Target, Gp8.1: MKKGTTVAKKVAKPEALEPRIHIDEFLKLHSGLNEIRQSGFRALSKGKVWMRKSQWEEILKQYIEGV

Starting antibody Fv: VH: QVQLPESGPRLVKPSETLSLTCSVSGESINNVSDEWTWIRQHPGKGLEWIGNILASGTTLYSPSLKTRLTISIDTSKNQFYLRLNSATAADTAVYYCARIGDLPISSGGLVEAMDVWGQGTTVTVSS VL: DIVMTQSPLSLPVTPGEPASISCRSSQSLVTKHGLRPLDWYLQKPGQSPQLLIYLASNRASGVPDRFSGSGSGTYFTLKISRVEAEDVGVYYCMQILEDPLTFGQGTKVEIK

Predicted complex (target, then binder):
Amino acid sequence: MKKGTTVAKKVAKPEALEPRIHIDEFLKLHSGLNEIRQSGFRALSKGKVWMRKSQWEEILKQYIEGV
Amino acid sequence: QVQLPESGPRLVKPSETLSLTCSVSGESINNVSDEWTWIRQHPGKGLEWIGNILASGTTLYSPSLKTRLTISIDTSKNQFYLRLNSATAADTAVYYCARIGDLPISSGGLVEAMDVWGQGTTVTVSS
Amino acid sequence: DIVMTQSPLSLPVTPGEPASISCRSSQSLVTKHGLRPLDWYLQKPGQSPQLLIYLASNRASGVPDRFSGSGSGTYFTLKISRVEAEDVGVYYCMQILEDPLTFGQGTKVEIK
Repeated sequence: MKKGTTVAKKVAKPEALEPRIHIDEFLKLHSGLNEIRQSGFRALSKGKVWMRKSQWEEILKQYIEGV
Repeated sequence: QVQLPESGPRLVKPSETLSLTCSVSGESINNVSDEWTWIRQHPGKGLEWIGNILASGTTLYSPSLKTRLTISIDTSKNQFYLRLNSATAADTAVYYCARIGDLPISSGGLVEAMDVWGQGTTVTVSS
Repeated sequence: DIVMTQSPLSLPVTPGEPASISCRSSQSLVTKHGLRPLDWYLQKPGQSPQLLIYLASNRASGVPDRFSGSGSGTYFTLKISRVEAEDVGVYYCMQILEDPLTFGQGTKVEIK
């Protein structure tokens, strides 16, 4: 019934179960990006709209780090 | 034109490791938006997803195979691999590699679909 | 896991006539943004599967326009407006909404 209660159990989500997420939903998770940076991220994403969160994060990392 | 030939031993003895290679040609496997996939098909049966790997090395495994399964990638060789430990006769199948790549949709934008498949390789697990 | 169920499992056809295959999912395959991650594949005899339709209704490159996909939620349909001899083989639906990716059991289309 109630699992993962206050027993300090850290349940890390398996990376293998990460669902695909729309770019708009991903950007909501990064509300600290201003409109200019969000627009740059969309441009760098080249029209992609539906990818796994880790794939979006890799693109974002490359964008911020200038790689 | 992207091609994904599979290779490896056709006969594997029970308890040994089933090992296959997918050689990618026509594009770099080091692409952040692609997923590289293993699928199998038992004799006379349908398709079963085995797992995916990203260029980063992040893997996604079928829960039914996870404890025996390792998928790996070598971007310098443009190849990805399947290892299935402790093989049994139930692992006899045709094994396919496939790409999940970007395709356009009519409403605009690119989404992912399993758009390129290898020709398949038959692996028999038998003593 | 999302269970995909196809009907019929065997579909004998006469060339020139229409054909229809249905696929049901154990849960909805519609995203918040209206995407429908349900794909169709054809495996012709002796060949590997090939993508026909992705995201419910988008025809893959090179696929003739006699193939069309429709549906939403938990019920999806692949239609062939005029079956041709080269359309024989096993048709599979697959959901790509969540892992594990799961296929229907297949529909064998053959000339009667």

Residues are numbered sequentially along each chain, not by an antibody convention. Binder residues carry the label VH or VL, and unlabelled residues belong to the target. All structures and binding outcomes here are computed, and none has been checked by experiment.

The site combines strand residues R20, H22 and W50 to R52, the loop from K46 to V49, and helical faces around E25 and Q55. Initially, acidic binder residues meet R20, K48 and R52, while CDR-L1 lies against W50. Each candidate is compared with the parent, the best design up to that point.

## Candidate 1: VH 33 and 110

VH S33->T accompanies VH L110->F. The serine touches K48 and forms a backbone hydrogen bond to Q55; the leucine rests on G47 and K48 and pairs its backbone with G47 and V49. Predicted binding is indistinguishable from the parent's. Both new residues keep these interactions, plausibly because backbone bonds depend little on the side chain, and the threonine also reaches M51.

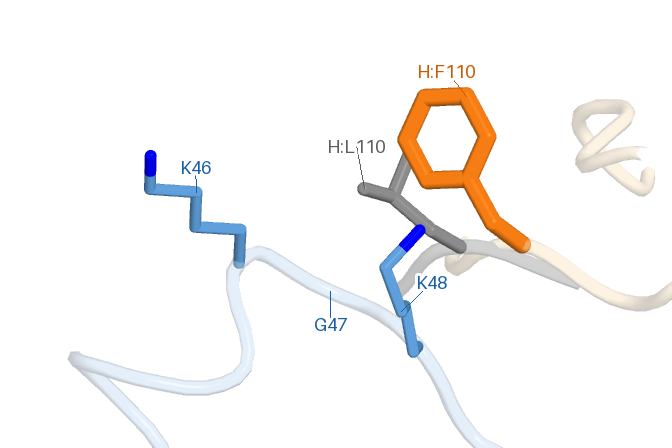
VH L110->F beside target K46, G47 and K48, with the old side chain gray, the new one orange and the target blue. The close-ups each come from a single predicted structure, whose polar contacts are dashed; the description keeps to bonds found in a majority of the models.

## Candidate 2: VH 35 and 110

VH E35->Q removes a carboxylate that bridges R20 and R52, and VH L110->F again replaces the leucine on G47 and K48. This candidate is expected to fall behind the parent. The glutamine only grazes R52 and Q55, the phenylalanine loses K48, and VH V32 leaves its helix. Since phenylalanine was tolerated before, the missing charge is the likelier cause.

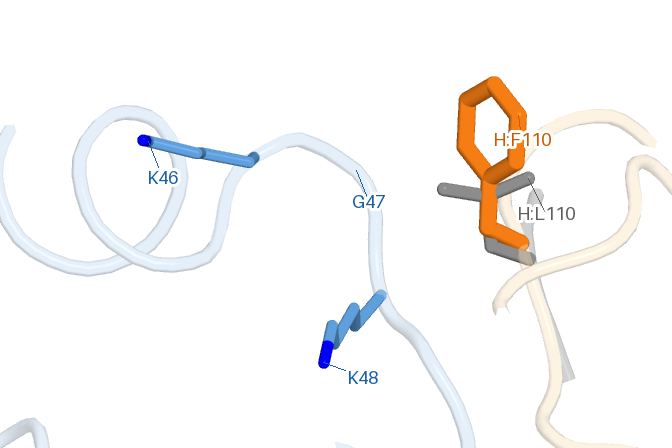
VH L110->F near target K46, G47 and K48.

## Candidate 3: VL 96 and 97

VL I96->V shortens a residue that lies against R20 and bonds to it through the backbone, while VL L97->D replaces a leucine at the edge of W50. The modelled consequence is a loss of binding strength. No reliable pose emerges, so contacts cannot apportion the blame.

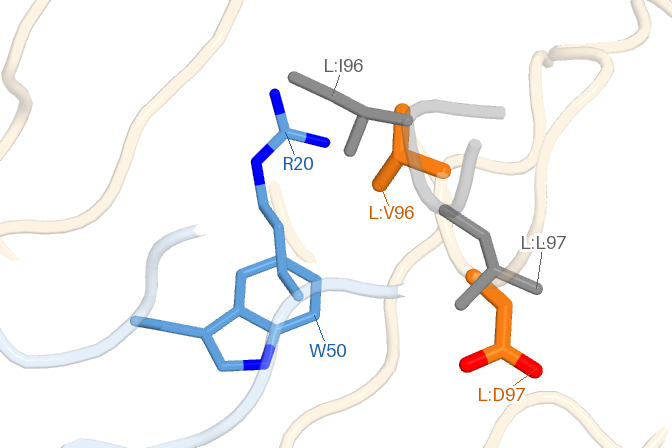
VL I96->V and VL L97->D with target R20 and W50.

## Candidate 4: VH 111

VH V111->W enlarges a residue that just brushes V49 and W50. Against the parent, predicted binding is about equal. The new ring meets W50, but the pose moves: VH E112 gains a salt bridge to K48 while VL K32 loses its bridge to E25. The gains and losses may cancel.

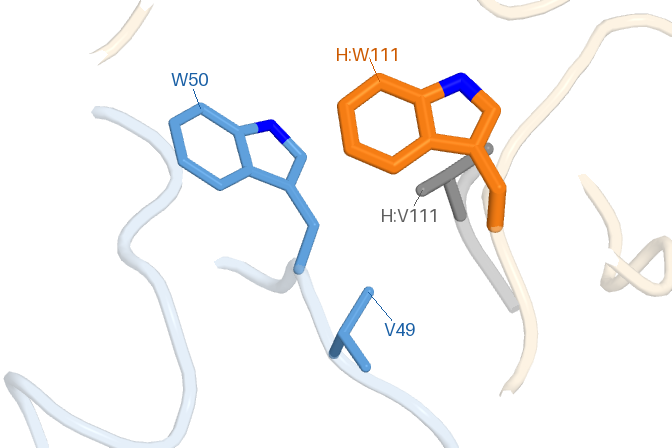
VH V111->W beside target V49 and W50.

## Candidate 5: VH 60

VH L60->F replaces a CDR-H2 leucine resting on R52. It should come out ahead of the parent in the predictions, and it is carried forward. The phenylalanine keeps R52 and adds A16 and E18. A flat ring suits the face of an arginine, and its wider reach probably explains the gain.

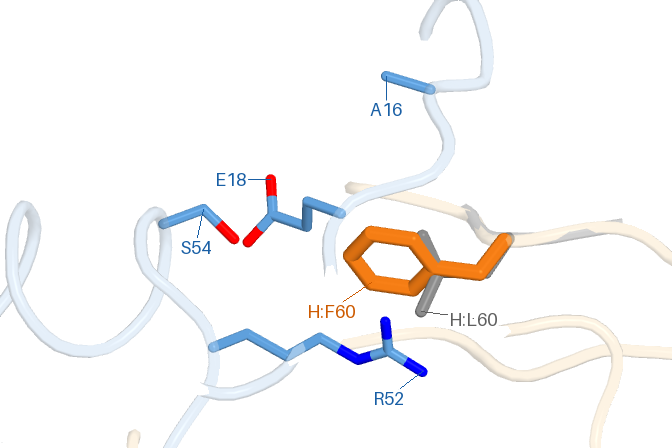
VH L60->F with target A16, E18, R52 and S54, the old binder laid onto the new pose.

## Candidate 6: VL 31 and 99

VL T31->F alters a contact with W50, and VL D99->N neutralizes a salt-bridge partner of R52. The computed result is a large loss, with no dependable pose. Crowding at W50 or the lost charge could each be responsible.

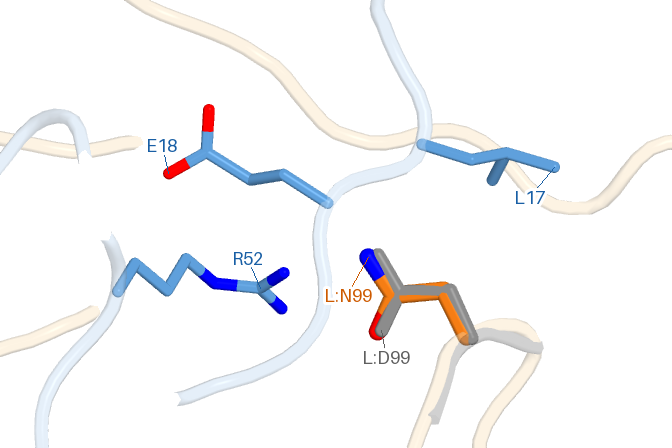
VL D99->N near target L17, E18 and R52, the variant laid onto the parent's pose.

## Candidate 7: VH 102

VH D102->E lengthens an acid that touches K48 and pairs with its charge. Its predicted binding matches the parent's. The salt bridge survives, presumably because a flexible lysine can accommodate either length.

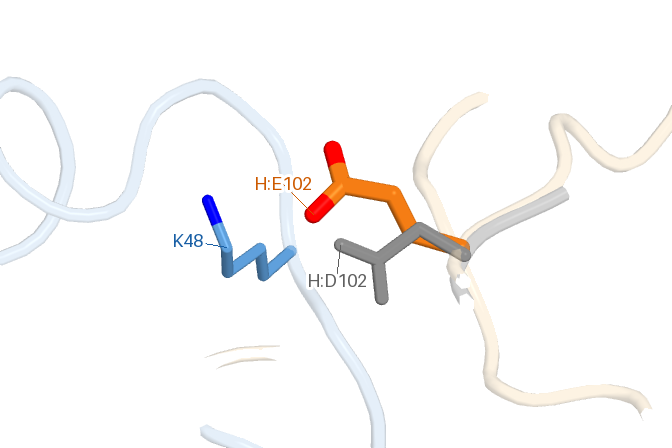
VH D102->E beside target K48.

## Candidate 8: VL 37 and 97

VL P37->D and VL L97->D both border W50, which in this parent the proline skims and the leucine packs against. The pair is expected to finish far behind, and no convincing pose is found. Carboxylates are costly to bury beside an indole, which could also explain candidate 3, though neither candidate isolates VL L97->D.

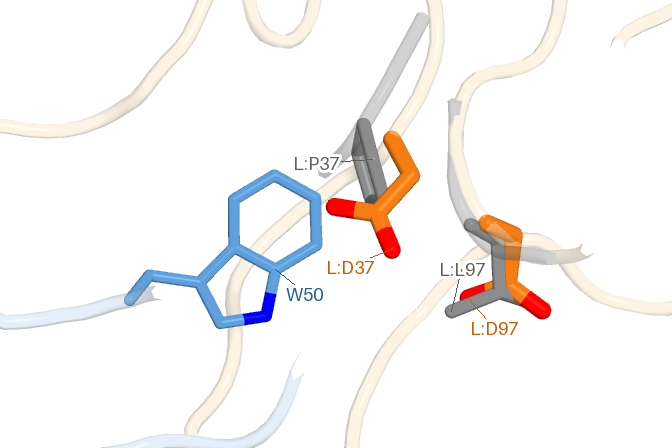
VL P37->D and VL L97->D around target W50.

## Candidate 9: VH 56 and VL 99

VH S56->D changes a serine marginally touching K10 and K13, and VL D99->G removes the acid paired with R52. The prediction is a steep drop in binding. The new aspartate finds no stable partner, and the glycine merely brushes L17. As in candidate 6, suspicion falls on the lost bridge to R52.

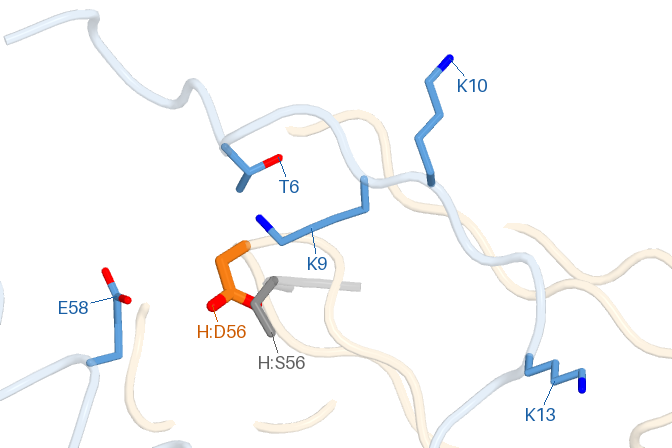
VH S56->D with target T6, K9, K10, K13 and E58.

## Candidate 10: VL 35 and 101

VL L35->I reshapes a contact with W50, while VL L101->F enlarges a residue hardly reaching R20. Modelled binding is inferior to the parent's. The isoleucine keeps W50 and the phenylalanine meets R20, but the pose shifts and VH V32 loses Q55, E58 and I59. That displacement may outweigh the added packing.

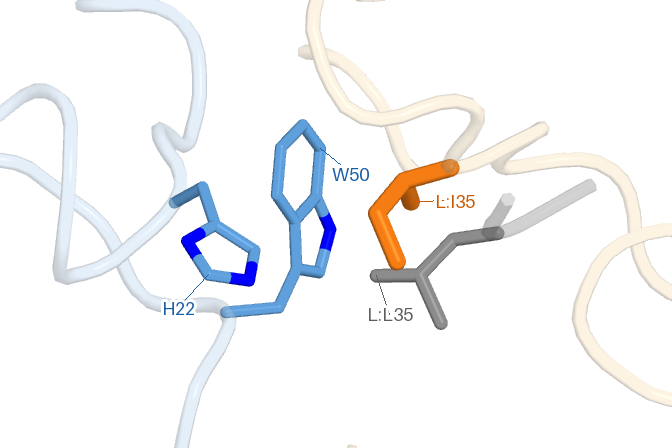
VL L35->I beside target H22 and W50.

## Candidate 11: VH 30

VH N30->D replaces a residue without persistent target contact. It is predicted to come out level with the parent. The aspartate also finds no partner, so its charge apparently contributes little.

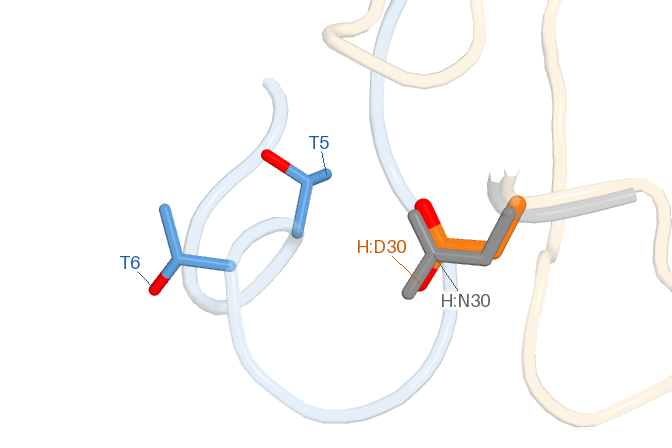
VH N30->D with target T5 and T6.

## Candidate 12: VL 99

VL D99->I alone exchanges the salt-bridge partner of R52 for a hydrophobic residue. The computed loss is large, and no reliable pose remains. This isolates the position. With asparagine and glycine also appearing in much poorer candidates, the carboxylate is probably what matters.

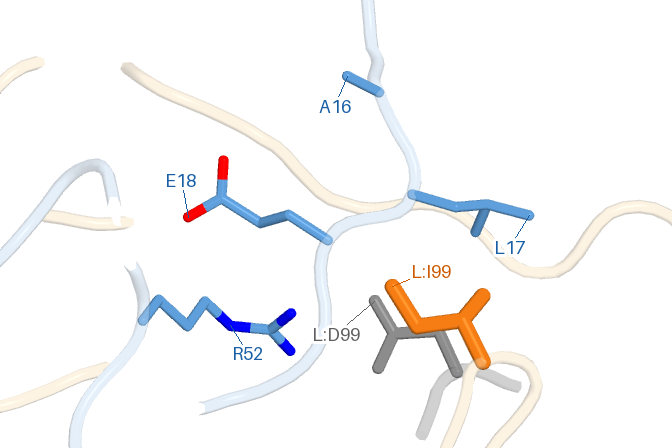
VL D99->I near target A16, L17, E18 and R52, the variant laid onto the parent's pose.

## Candidate 13: VH 58

VH T58->V removes the hydroxyl from a residue that only grazes K13. Predicted binding cannot be told from the parent's. The valine grazes S54 instead, consistent with a peripheral position.

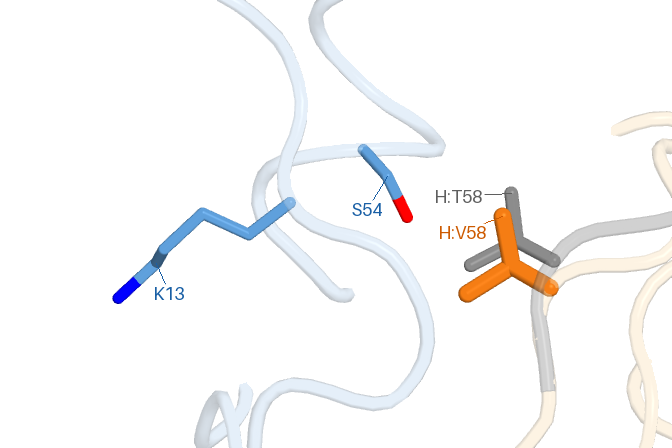
VH T58->V with target K13 and S54.

## Candidate 14: VH 109

VH G109->D adds a side chain where CDR-H3 scarcely touches G47 and V49. This candidate is expected to surpass the parent, and it becomes the new one. The aspartate packs against V49 without forming a salt bridge. That contact, or a less flexible loop, may account for the gain.

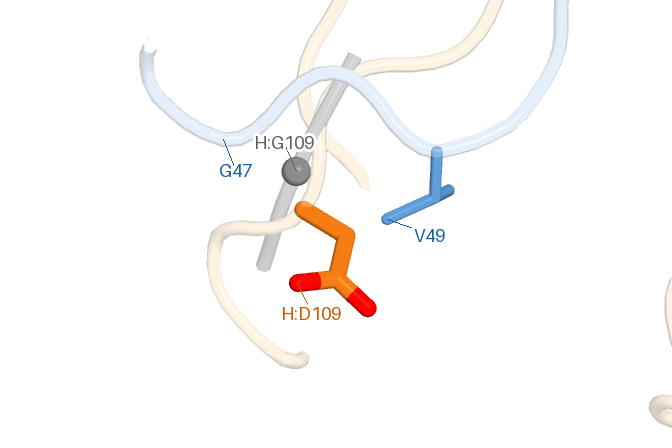
VH G109->D beside target G47 and V49.

## Candidate 15: VH 109

VH D109->A trims the aspartate now lying against V49. The predictions show no real difference, and the aspartate stays. Alanine retains the contact, suggesting that the position benefits from having a side chain and does not need a charge.

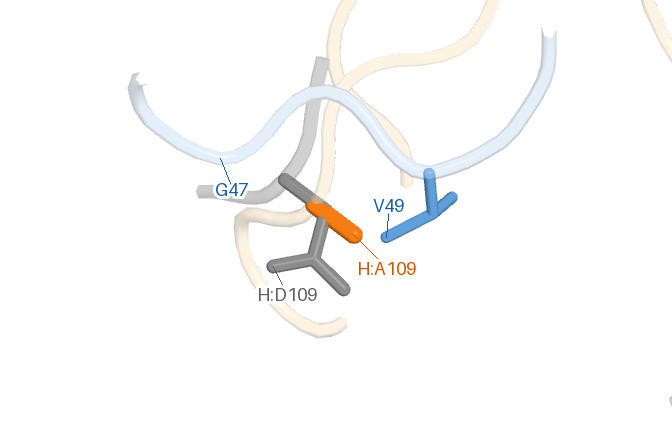
VH D109->A beside target G47 and V49.

## Candidate 16: VH 32

VH V32->R replaces a valine that sits on E58 and I59 and makes a backbone hydrogen bond to Q55. Its modelled binding is weaker than the parent's. The arginine bonds to Q62 but gives up the valine's contacts, and VH S33 also loses Q55. A compact side chain seems to seat CDR-H1 better on this helix.

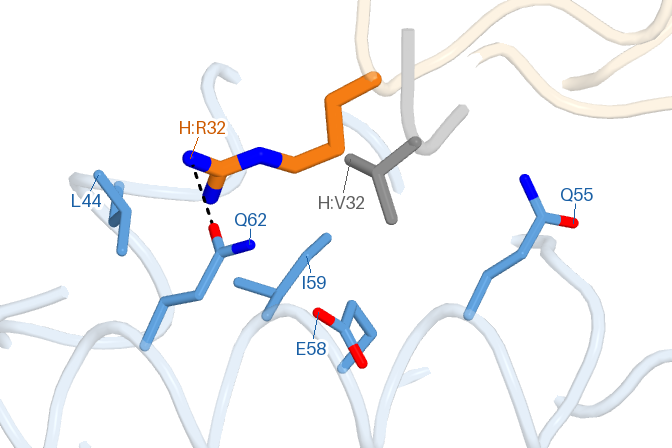
VH V32->R with target L44, Q55, E58, I59 and Q62.

## Candidate 17: VH 58 and 110

VH T58->G removes a side chain that in this parent touches K13, and VH L110->W enlarges the residue covering G47 and K48. The pair is predicted to come out ahead, and both are retained. The glycine makes no lasting contact, the tryptophan keeps the leucine's packing and backbone bonds, and VL H33 gains a hydrogen bond to E25. The indole may cover the loop more fully, but the contacts do not show which replacement helps.

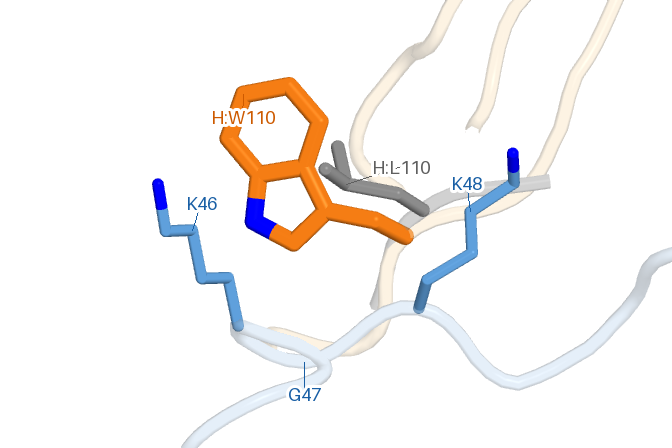
VH L110->W beside target K46, G47 and K48.

## Candidate 18: VH 100 and VL 32

VH I100->R replaces a residue at the fringe of R20, and VL K32->R replaces a lysine that pairs with E25 but lies near the like-charged K28. Computed binding is essentially unchanged, so the parent stands. VL R32 keeps the E25 bridge, whereas VH R100 brings positive charge near R20 and VH E112 loses its bridges to R20 and K48. The contacts do not explain why this costs so little.

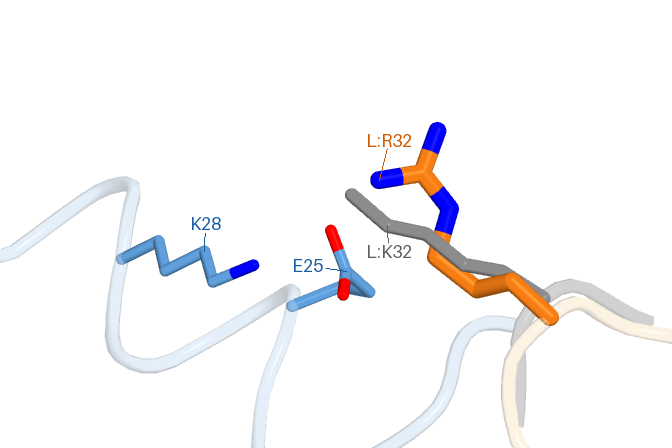
VL K32->R with target E25 and K28.

## The resulting design and its site

Candidate 17 is the best overall, carrying VH T58->G, L60->F, G109->D and L110->W with VL unchanged. It is predicted to bind far better than the starting Fv, although confidence in the modelled interface is only moderate.

Final sequence: VH: QVQLPESGPRLVKPSETLSLTCSVSGESINNVSDEWTWIRQHPGKGLEWIGNILASGGTFYSPSLKTRLTISIDTSKNQFYLRLNSATAADTAVYYCARIGDLPISSGDWVEAMDVWGQGTTVTVSS VL: DIVMTQSPLSLPVTPGEPASISCRSSQSLVTKHGLRPLDWYLQKPGQSPQLLIYLASNRASGVPDRFSGSGSGTYFTLKISRVEAEDVGVYYCMQILEDPLTFGQGTKVEIK

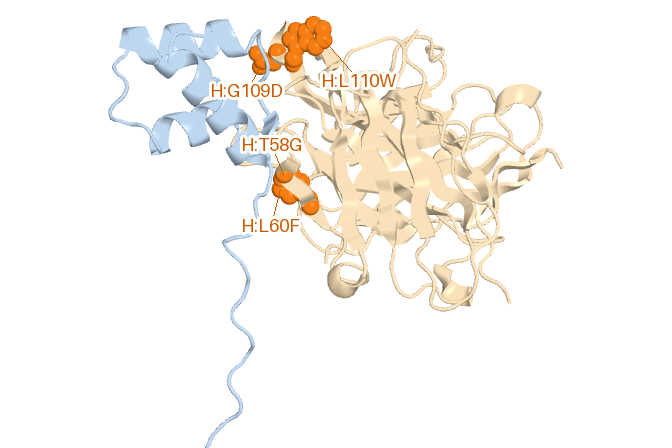
The final complex, with the target pale blue, the binder pale orange and side chains that differ from the start as orange spheres.

The predictions favor acids facing the target's arginines: most clearly VL D99 at R52, and probably VH E35 at R20 and R52. Either acid serves at VH 102 opposite K48, and either lysine or arginine at VL 32 can pair with E25.

Around these charges, they favor an aromatic ring at VH 60 against R52 and E18, a compact valine at VH 32 on E58 and I59, and aspartate or alanine over glycine at VH 109 beside V49. VH 110 keeps its backbone pairing with G47 and V49 as leucine, phenylalanine or tryptophan, with tryptophan in the best design. W50 appears best served by the uncharged residues already at VL 31, 35, 37 and 97.

The changes to avoid, on this computed evidence, are removing the acids that meet R52, placing carboxylates beside W50, and pulling CDR-H1 off the Q55 helix.